Client: The target is a GreA/GreB family elongation factor from the Patescibacteria group, and I have a 64-residue minibinder for it.

Target sequence: MDNLFFTKQGYEKIKEDNIQLEEERKDAVLDLKKAREMGDLSENGYYKAARFKLGDIDRGLRKLSYLIKYGKVAEKPQADVLGIGSKVRVEFNGEEKTYEIVGEQEANPLLGKISYLSPLGKELIGKKELDEVIMIAPMGKKKFLIKTILS

Starting binder: QDEEARRARIYRRARKIARKASPELRRLIEYAMSSGRSASFLIEIVEAARNGASPEELDELGLL

Computed backbone of the complex, before any changes:
Amino acid sequence: MDNLFFTKQGYEKIKEDNIQLEEERKDAVLDLKKAREMGDLSENGYYKAARFKLGDIDRGLRKLSYLIKYGKVAEKPQADVLGIGSKVRVEFNGEEKTYEIVGEQEANPLLGKISYLSPLGKELIGKKELDEVIMIAPMGKKKFLIKTILS
Amino acid sequence: QDEEARRARIYRRARKIARKASPELRRLIEYAMSSGRSASFLIEIVEAARNGASPEELDELGLL
Repeated sequence: MDNLFFTKQGYEKIKEDNIQLEEERKDAVLDLKKAREMGDLSENGYYKAARFKLGDIDRGLRKLSYLIKYGKVAEKPQADVLGIGSKVRVEFNGEEKTYEIVGEQEANPLLGKISYLSPLGKELIGKKELDEVIMIAPMGKKKFLIKTILS
Repeated sequence: QDEEARRARIYRRARKIARKASPELRRLIEYAMSSGRSASFLIEIVEAARNGASPEELDELGLL
């Protein structure tokens, strides 16, 4: 079952992105009209580019519309229990790392935003400070110690 | 809708890639699909592998 949970900030961002893309669509429509007015130049590159851009915008708007319609803001987690929207500092391999547990559409591992659907995200949800998470992977055990719940 | 169709198409491509992939990449792709991960995440996994990510790097990416 597809769950479309978002953090509050993430849901607001997709609504903001939708507004911005609607504005960009207005310019793309005007560009297409100008391309049509340039006459019947067979294989007009300007016309083809304008059509492709509008098509990309419309695909993006359909995706955002879907996410807005079916997405849900996850309830704020309790201060002492990790949940969607929590920020947490953990220890892994002797180093401290900070993660934020977010919705699947918000995930960006390079920025420390991990999906609640990821293996680590699933294990962190429901945990408290000083809990350990041990996960077995082909390259060995991965042990995370929950140090501090930051928010 | 179009997003569901796109995801289905990417999932089919990922499944074909998994059949010929190393055991590490195959398990990562299959787990991501069974967990409902986004098409964008699947694309990121495949690109990391094509860009030479080590088995250890792929293993850790799979946790996130």

What is the site like?

Consultant: It is a hydrophobic surface bordered by charges. In the starting model, the binder's last two leucines lie against target Tyr99, Pro109, Ile114, Lys142 and Phe144, while a binder loop holds target Glu104. All structures and outcomes here are computed, with no experiment behind them. Each design is compared with the baseline, the best one so far.

Client: What is the expected binding outcome of Arg37Thr+Asp59Phe?

Consultant: Probably much diminished binding, with no reliable pose predicted. Binder Arg37, in the loop, forms a salt bridge with target Glu104, and binder Asp59, in helix 4, forms one with target Lys142. Removing both charges plausibly costs both bridges.

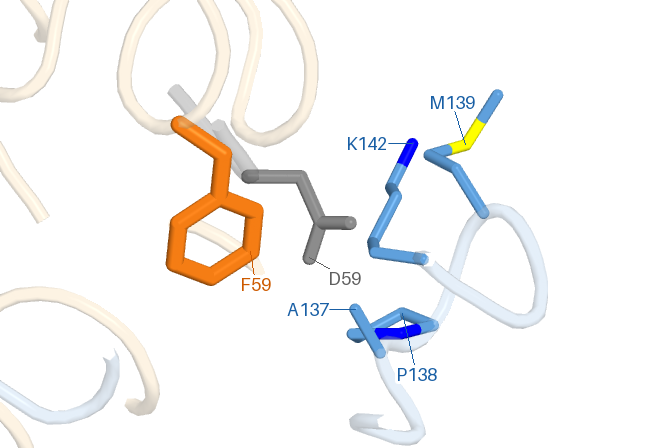
Asp59Phe laid onto the baseline pose, with the old side chain gray, the new one orange, and target Ala137, Pro138, Met139 and Lys142 blue. The close-ups each come from a single predicted structure, whose polar contacts are dashed; the text goes by what most predictions agree on, which may be fewer bonds.

Client: Would Asp2Asn+Asp59Ile help or hurt the interaction with the target?

Consultant: Hurt, by prediction, and the binder's placement becomes uncertain. Its Asp2, in helix 1, pairs with target Arg62, as its Asp59 does with target Lys142. Neither neutral replacement can form a salt bridge.

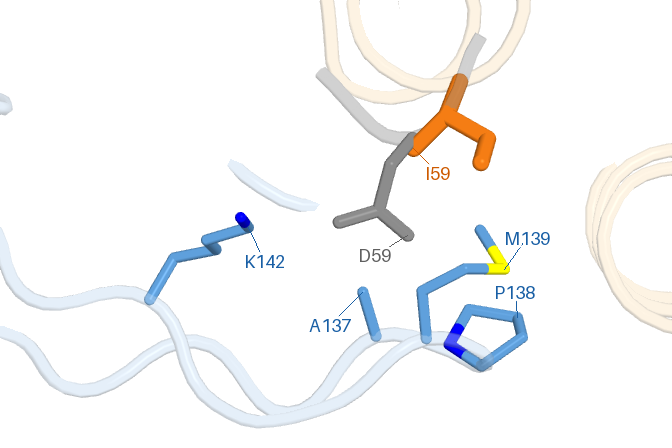
Asp59Ile beside target Ala137, Pro138, Met139 and Lys142.

Client: What's Arg7Lys+Tyr31Val likely to do to binding?

Consultant: Likely diminish it greatly; the model finds no dependable pose. Binder Arg7 has no steady target contact, while Tyr31, in helix 2, rests on target Pro119. Valine is shorter and less suited to helices, though either edit could be responsible.

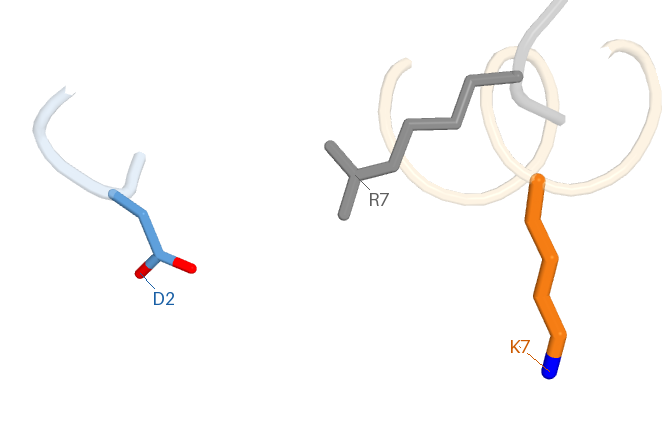
Arg7Lys with the target's Asp2.

Client: What outcome is expected for Tyr31Arg+Glu56Asp?

Consultant: Predicted binding is far weaker, with no settled pose. Arginine replaces the ring against target Pro119 with a flexible charged chain, perhaps a poor match for proline. Binder Glu56, in helix 4, only grazes target Met139 and Lys142 to begin with.

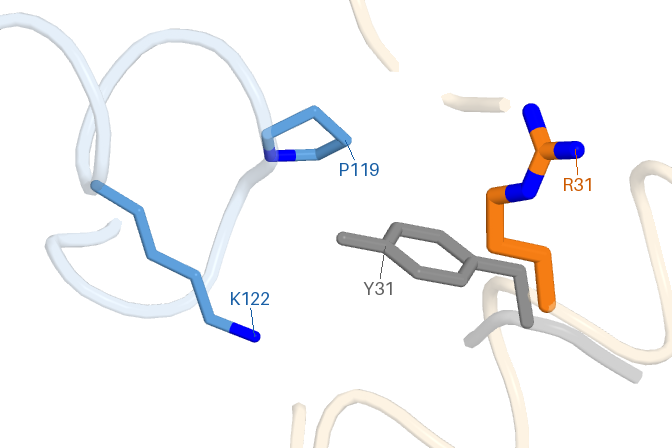
Tyr31Arg overlaid on the baseline pose, with target Pro119 and Lys122.

Client: Would Arg37Leu+Leu64Phe help or hurt?

Consultant: Hurt badly, in a prediction that cannot place the binder with confidence. Leucine cannot keep the salt bridge to target Glu104. The binder's terminal Leu64 nestles against target Tyr99, Pro109 and Ile114, where phenylalanine may be too bulky.

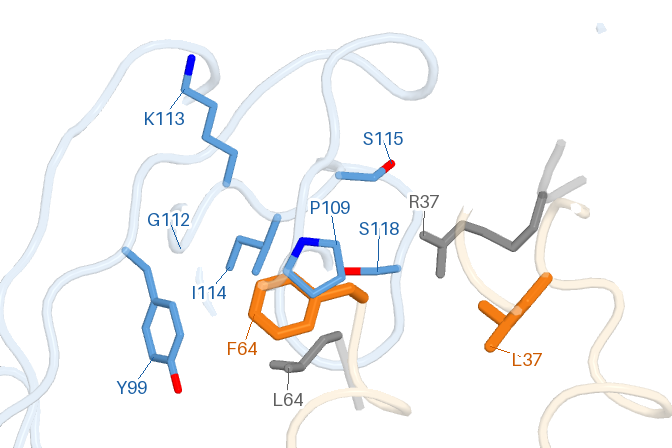
Arg37Leu+Leu64Phe with target residues including Tyr99, Pro109, Ile114 and Ser118.

Client: What's Tyr31Leu+Leu63Gln likely to do?

Consultant: Likely nothing: predicted binding is about the same, and the baseline stays. Binder Leu31 only brushes target Pro119, so the ring seems dispensable here. Gln63, in binder helix 4, trades packing against target Lys142 and Phe144 for Pro119 and Met135. It keeps the backbone hydrogen bond to target Leu120, which may explain the tolerance.

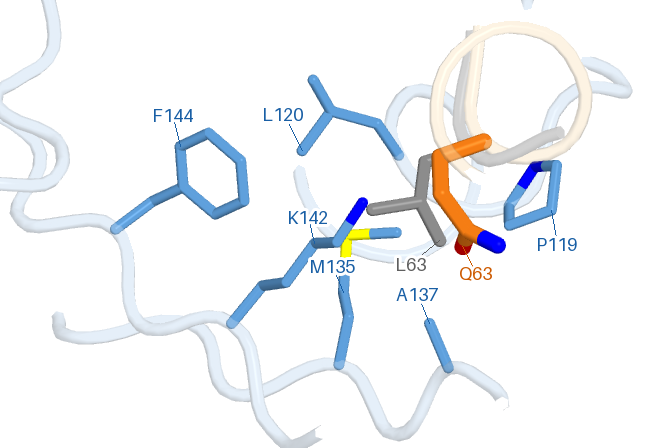
Leu63Gln among target Pro119, Leu120, Met135, Ala137, Lys142 and Phe144.

Client: What is the expected outcome of Glu3Lys+Ser38Asn?

Consultant: Probably diminished binding, and the modelled pose is unreliable. Binder Glu3 lies against target Lys63, which could repel a lysine. Ser38, in the binder's loop, hydrogen-bonds to target Glu104 through both backbone and side chain, a geometry asparagine may not reproduce.

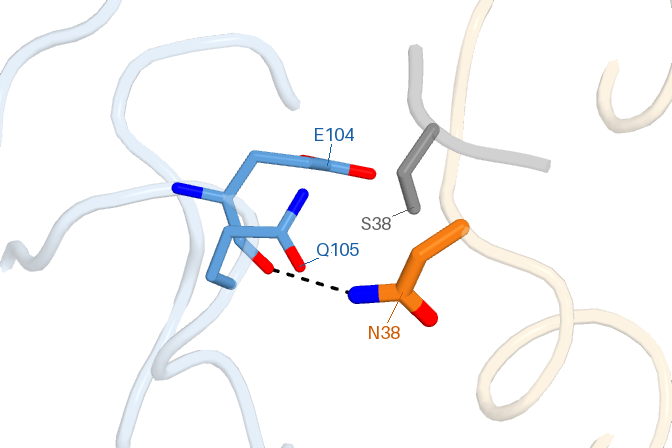
Ser38Asn beside target Glu104 and Gln105.

Client: Would Ser38Ala+Glu60Ser help or hurt?

Consultant: It is predicted to hurt, leaving no clear pose. Alanine lacks the hydroxyl that bonds to target Glu104. Binder Glu60, in helix 4, touches target Phe92 and pairs with target Lys142, and serine has neither its reach nor its charge.

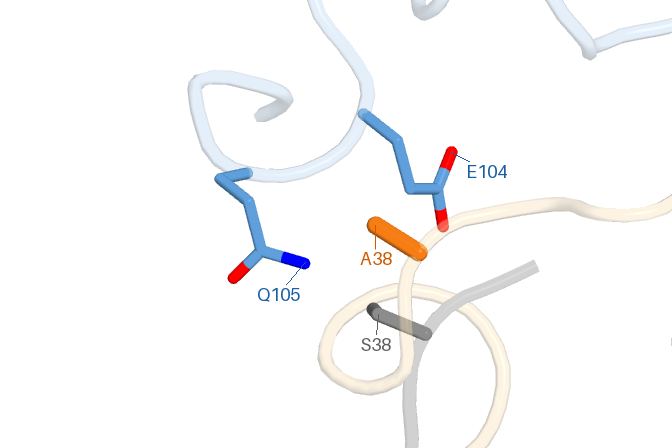
Ser38Ala overlaid on the baseline pose, with target Glu104 and Gln105.

Client: What's Asp59Glu+Leu63Ile likely to do to binding?

Consultant: Likely enhance it, by prediction, so this becomes the baseline. Binder Glu59 keeps the bridge to target Lys142 and, being longer, adds packing against target Ala137 and Pro138 and a hydrogen bond to the Met139 backbone. Binder Ile63 retains the bond to target Leu120, adds a backbone bond to Ser118, and exchanges Phe144 for Met135 and Ala137. Elsewhere, binder Pro55 meets target Met139, and binder Glu3 leaves target Lys63. Neither edit can take sole credit.

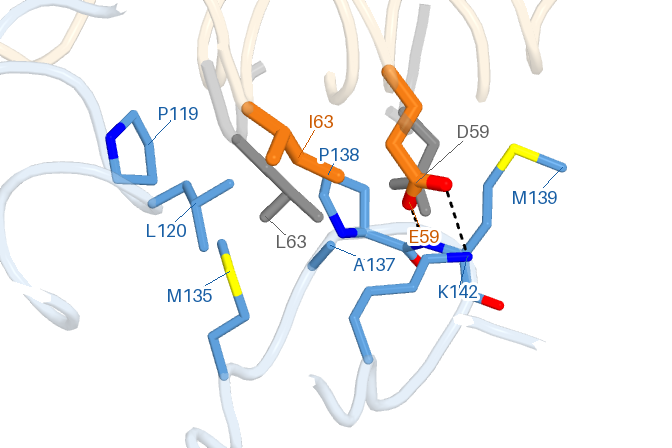
Asp59Glu+Leu63Ile with target residues including Leu120, Met135, Ala137, Pro138, Met139 and Lys142.

Client: What should I expect from Glu4Tyr+Glu56Asp?

Consultant: Diminished binding is predicted. Binder position 4 has no steady target contact with either side chain. In this baseline, binder Glu56 leans on target Met139, which the shorter aspartate hardly reaches, a possible reason for the loss.

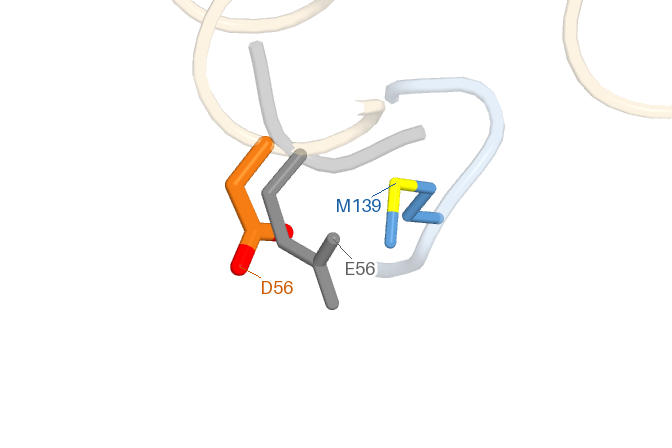
Glu56Asp beside target Met139.

Client: Would Leu28Val+Ser38Tyr help or hurt?

Consultant: Hurt greatly, with no trustworthy pose predicted. Binder Leu28, in helix 2, covers target Pro138 and Met139, and valine may fall short of them. Tyrosine puts a large ring where serine fits closely against target Glu104.

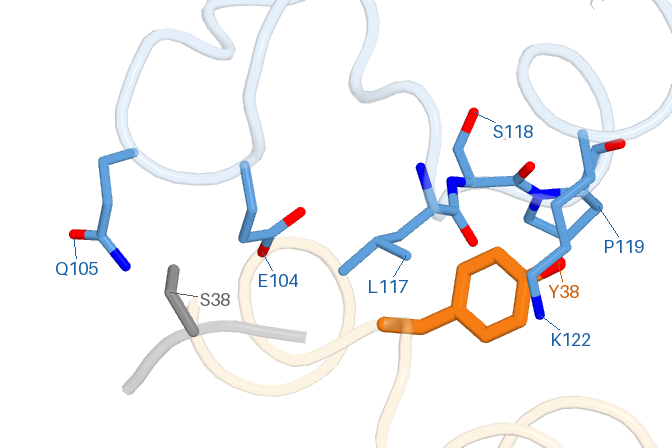
Ser38Tyr overlaid on the baseline pose, with target residues including Glu104, Gln105, Leu117 and Ser118.

Client: What's Glu4Arg+Leu28Asn likely to do?

Consultant: Likely diminish binding sharply, and the computed placement is doubtful. Binder Glu4 has no stable partner on the target, although reversing its charge could still matter. Asparagine offers a polar amide to target Pro138 and Met139, which presumably suit leucine better.

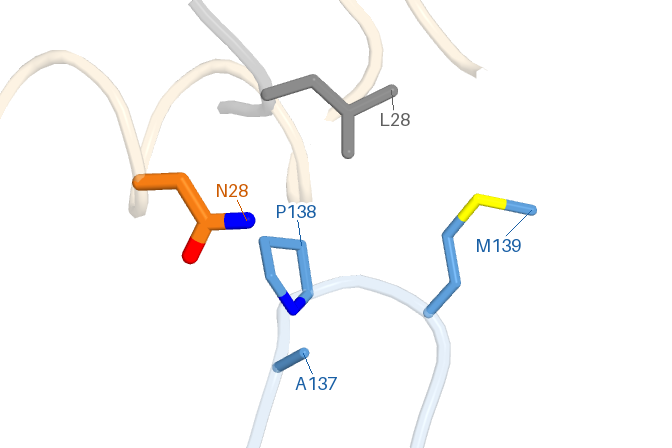
Leu28Asn overlaid on the baseline pose, with target Ala137, Pro138 and Met139.

Client: What is the expected outcome of Ser40Thr+Leu64Val?

Consultant: Probably diminished binding, the model suggests. Binder position 40, in helix 3, just skims target Lys63 either way. Binder Val64 still touches target Tyr99, Pro109 and Ile114, and its backbone bonds to Ser118, so the contacts don't explain the decline.

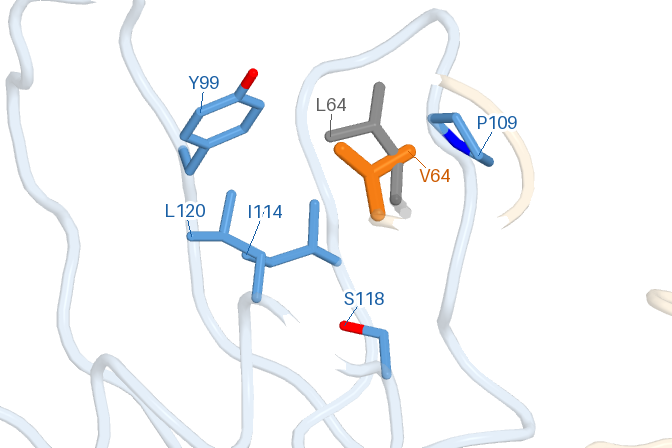
Leu64Val among target Tyr99, Pro109, Ile114, Ser118 and Leu120.

Client: Would Gln1Met+Glu44Ile help or hurt?

Consultant: Help, according to the prediction, and both edits join the baseline. Neither old residue holds a steady contact. Now binder Met1 lies on target Tyr66, and Ile44, in helix 3, meets target Asn108, Pro109 and Leu110. Binder Leu61 also reaches that proline. Hydrophobic side chains seem to extend the buried surface, though their separate contributions are unknown.

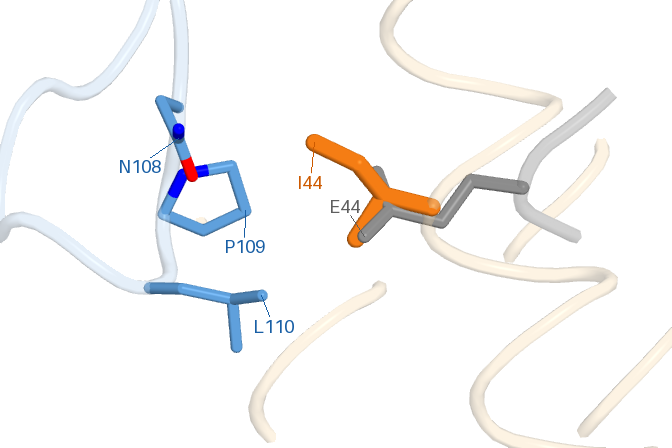
Glu44Ile beside target Asn108, Pro109 and Leu110.

Client: What's Ser35Gln+Ser38Leu likely to do to binding?

Consultant: It is predicted to diminish it greatly. Binder Gln35, in helix 2, hydrogen-bonds to target Lys122, where the baseline serine has no steady contact. Binder Leu38 touches target Glu104 and Gln105 and keeps its backbone bond to Glu104, but loses the side-chain bond. Binder Met1, Tyr31 and Ile63 gain target Arg59, Pro119 and Phe144 respectively, while binder Leu28 and Pro55 leave the target's Pro138–Met139 loop. The lost bond and shifted packing may outweigh the additions.

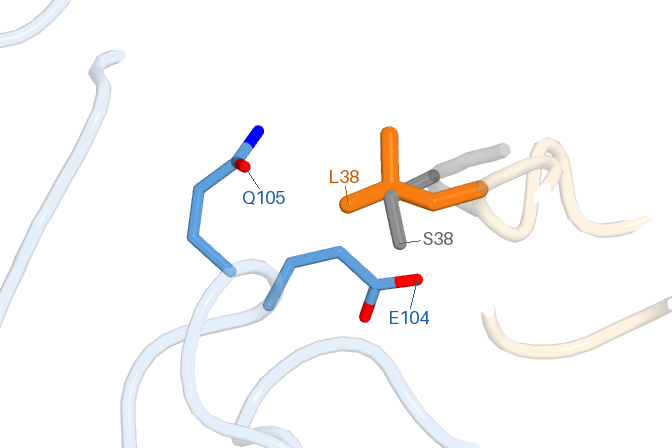
Ser38Leu beside target Glu104 and Gln105.

Client: What outcome is expected for Glu24Met+Ser38Leu?

Consultant: Probably far weaker binding, with no convincing pose modelled. Binder Glu24, in helix 2, has only glancing contact with target Met139. Leucine again removes the hydroxyl facing target Glu104, making it the likelier cause, though it never appears alone.

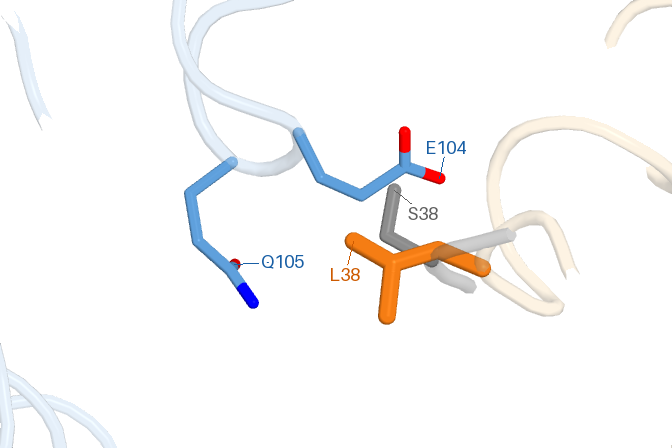
Ser38Leu with target Glu104 and Gln105.

Client: Would Ala21Ser+Leu58Val help or hurt?

Consultant: Hurt, as modelled. Neither binder position, 21 in a loop or 58 in helix 4, steadily touches the target before or after. Yet binder Phe41 loses target Pro109, and binder Ile63 trades target Ala137 and Lys142 for Phe144. The effect may travel through the binder's own packing.

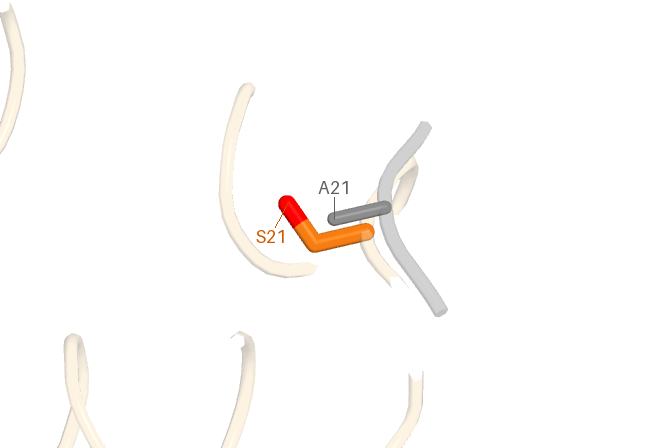
Ala21Ser, with no target residue near enough to draw.

Client: What's Glu3Asp+Gly62Ala likely to do?

Consultant: Likely enhance binding, by prediction, so both edits are kept. Binder position 3 stays without a steady contact, and position 62 still only grazes target Pro119. Binder Ile63 even loses target Ala137 and Lys142, so contacts don't account for the gain. Alanine might steady helix 4 better than flexible glycine, but that is conjecture.

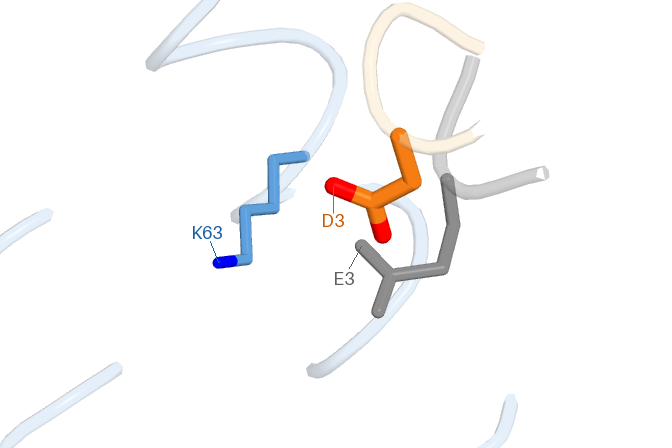
Glu3Asp with target Lys63.

Client: Which design is best overall?

Consultant: The one carrying Gln1Met+Glu3Asp+Glu44Ile+Asp59Glu+Gly62Ala+Leu63Ile. Its modelled interface is confident, and its predicted binding is far better than the starting binder's.

Final sequence: MDDEARRARIYRRARKIARKASPELRRLIEYAMSSGRSASFLIIIVEAARNGASPEELEELAIL

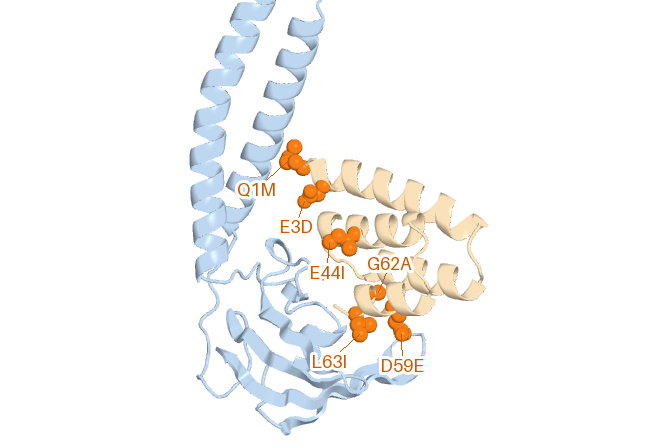
The whole final complex, with the target pale blue, the binder pale orange and side chains that differ from the start as orange spheres.

Client: So what does this target want from a binder?

Consultant: The predictions favor a precise polar anchor alongside broad hydrophobic packing, though paired edits make each position's role an inference. Binder Arg37 and Ser38 supply a positive charge and a small hydroxyl for target Glu104. Binder Glu59 offers both charge for target Lys142 and reach to the Ala137–Met139 stretch, where binder Leu28, Pro55 and Glu56 also pack. Around target Pro109, the favored binder side chains are hydrophobic: Phe41, Ile44, Leu61 and Leu64. Binder position 63 accepts several side chains while its backbone bonds to target Leu120, with isoleucine in the best design.

The predictions disfavor designs that replace binder Ser38, remove the charge at 37 or 59, shorten 28 or 56, make 28 polar, or resize Leu64. Positions without target contacts deserve care too, since edits there can move predicted binding in either direction.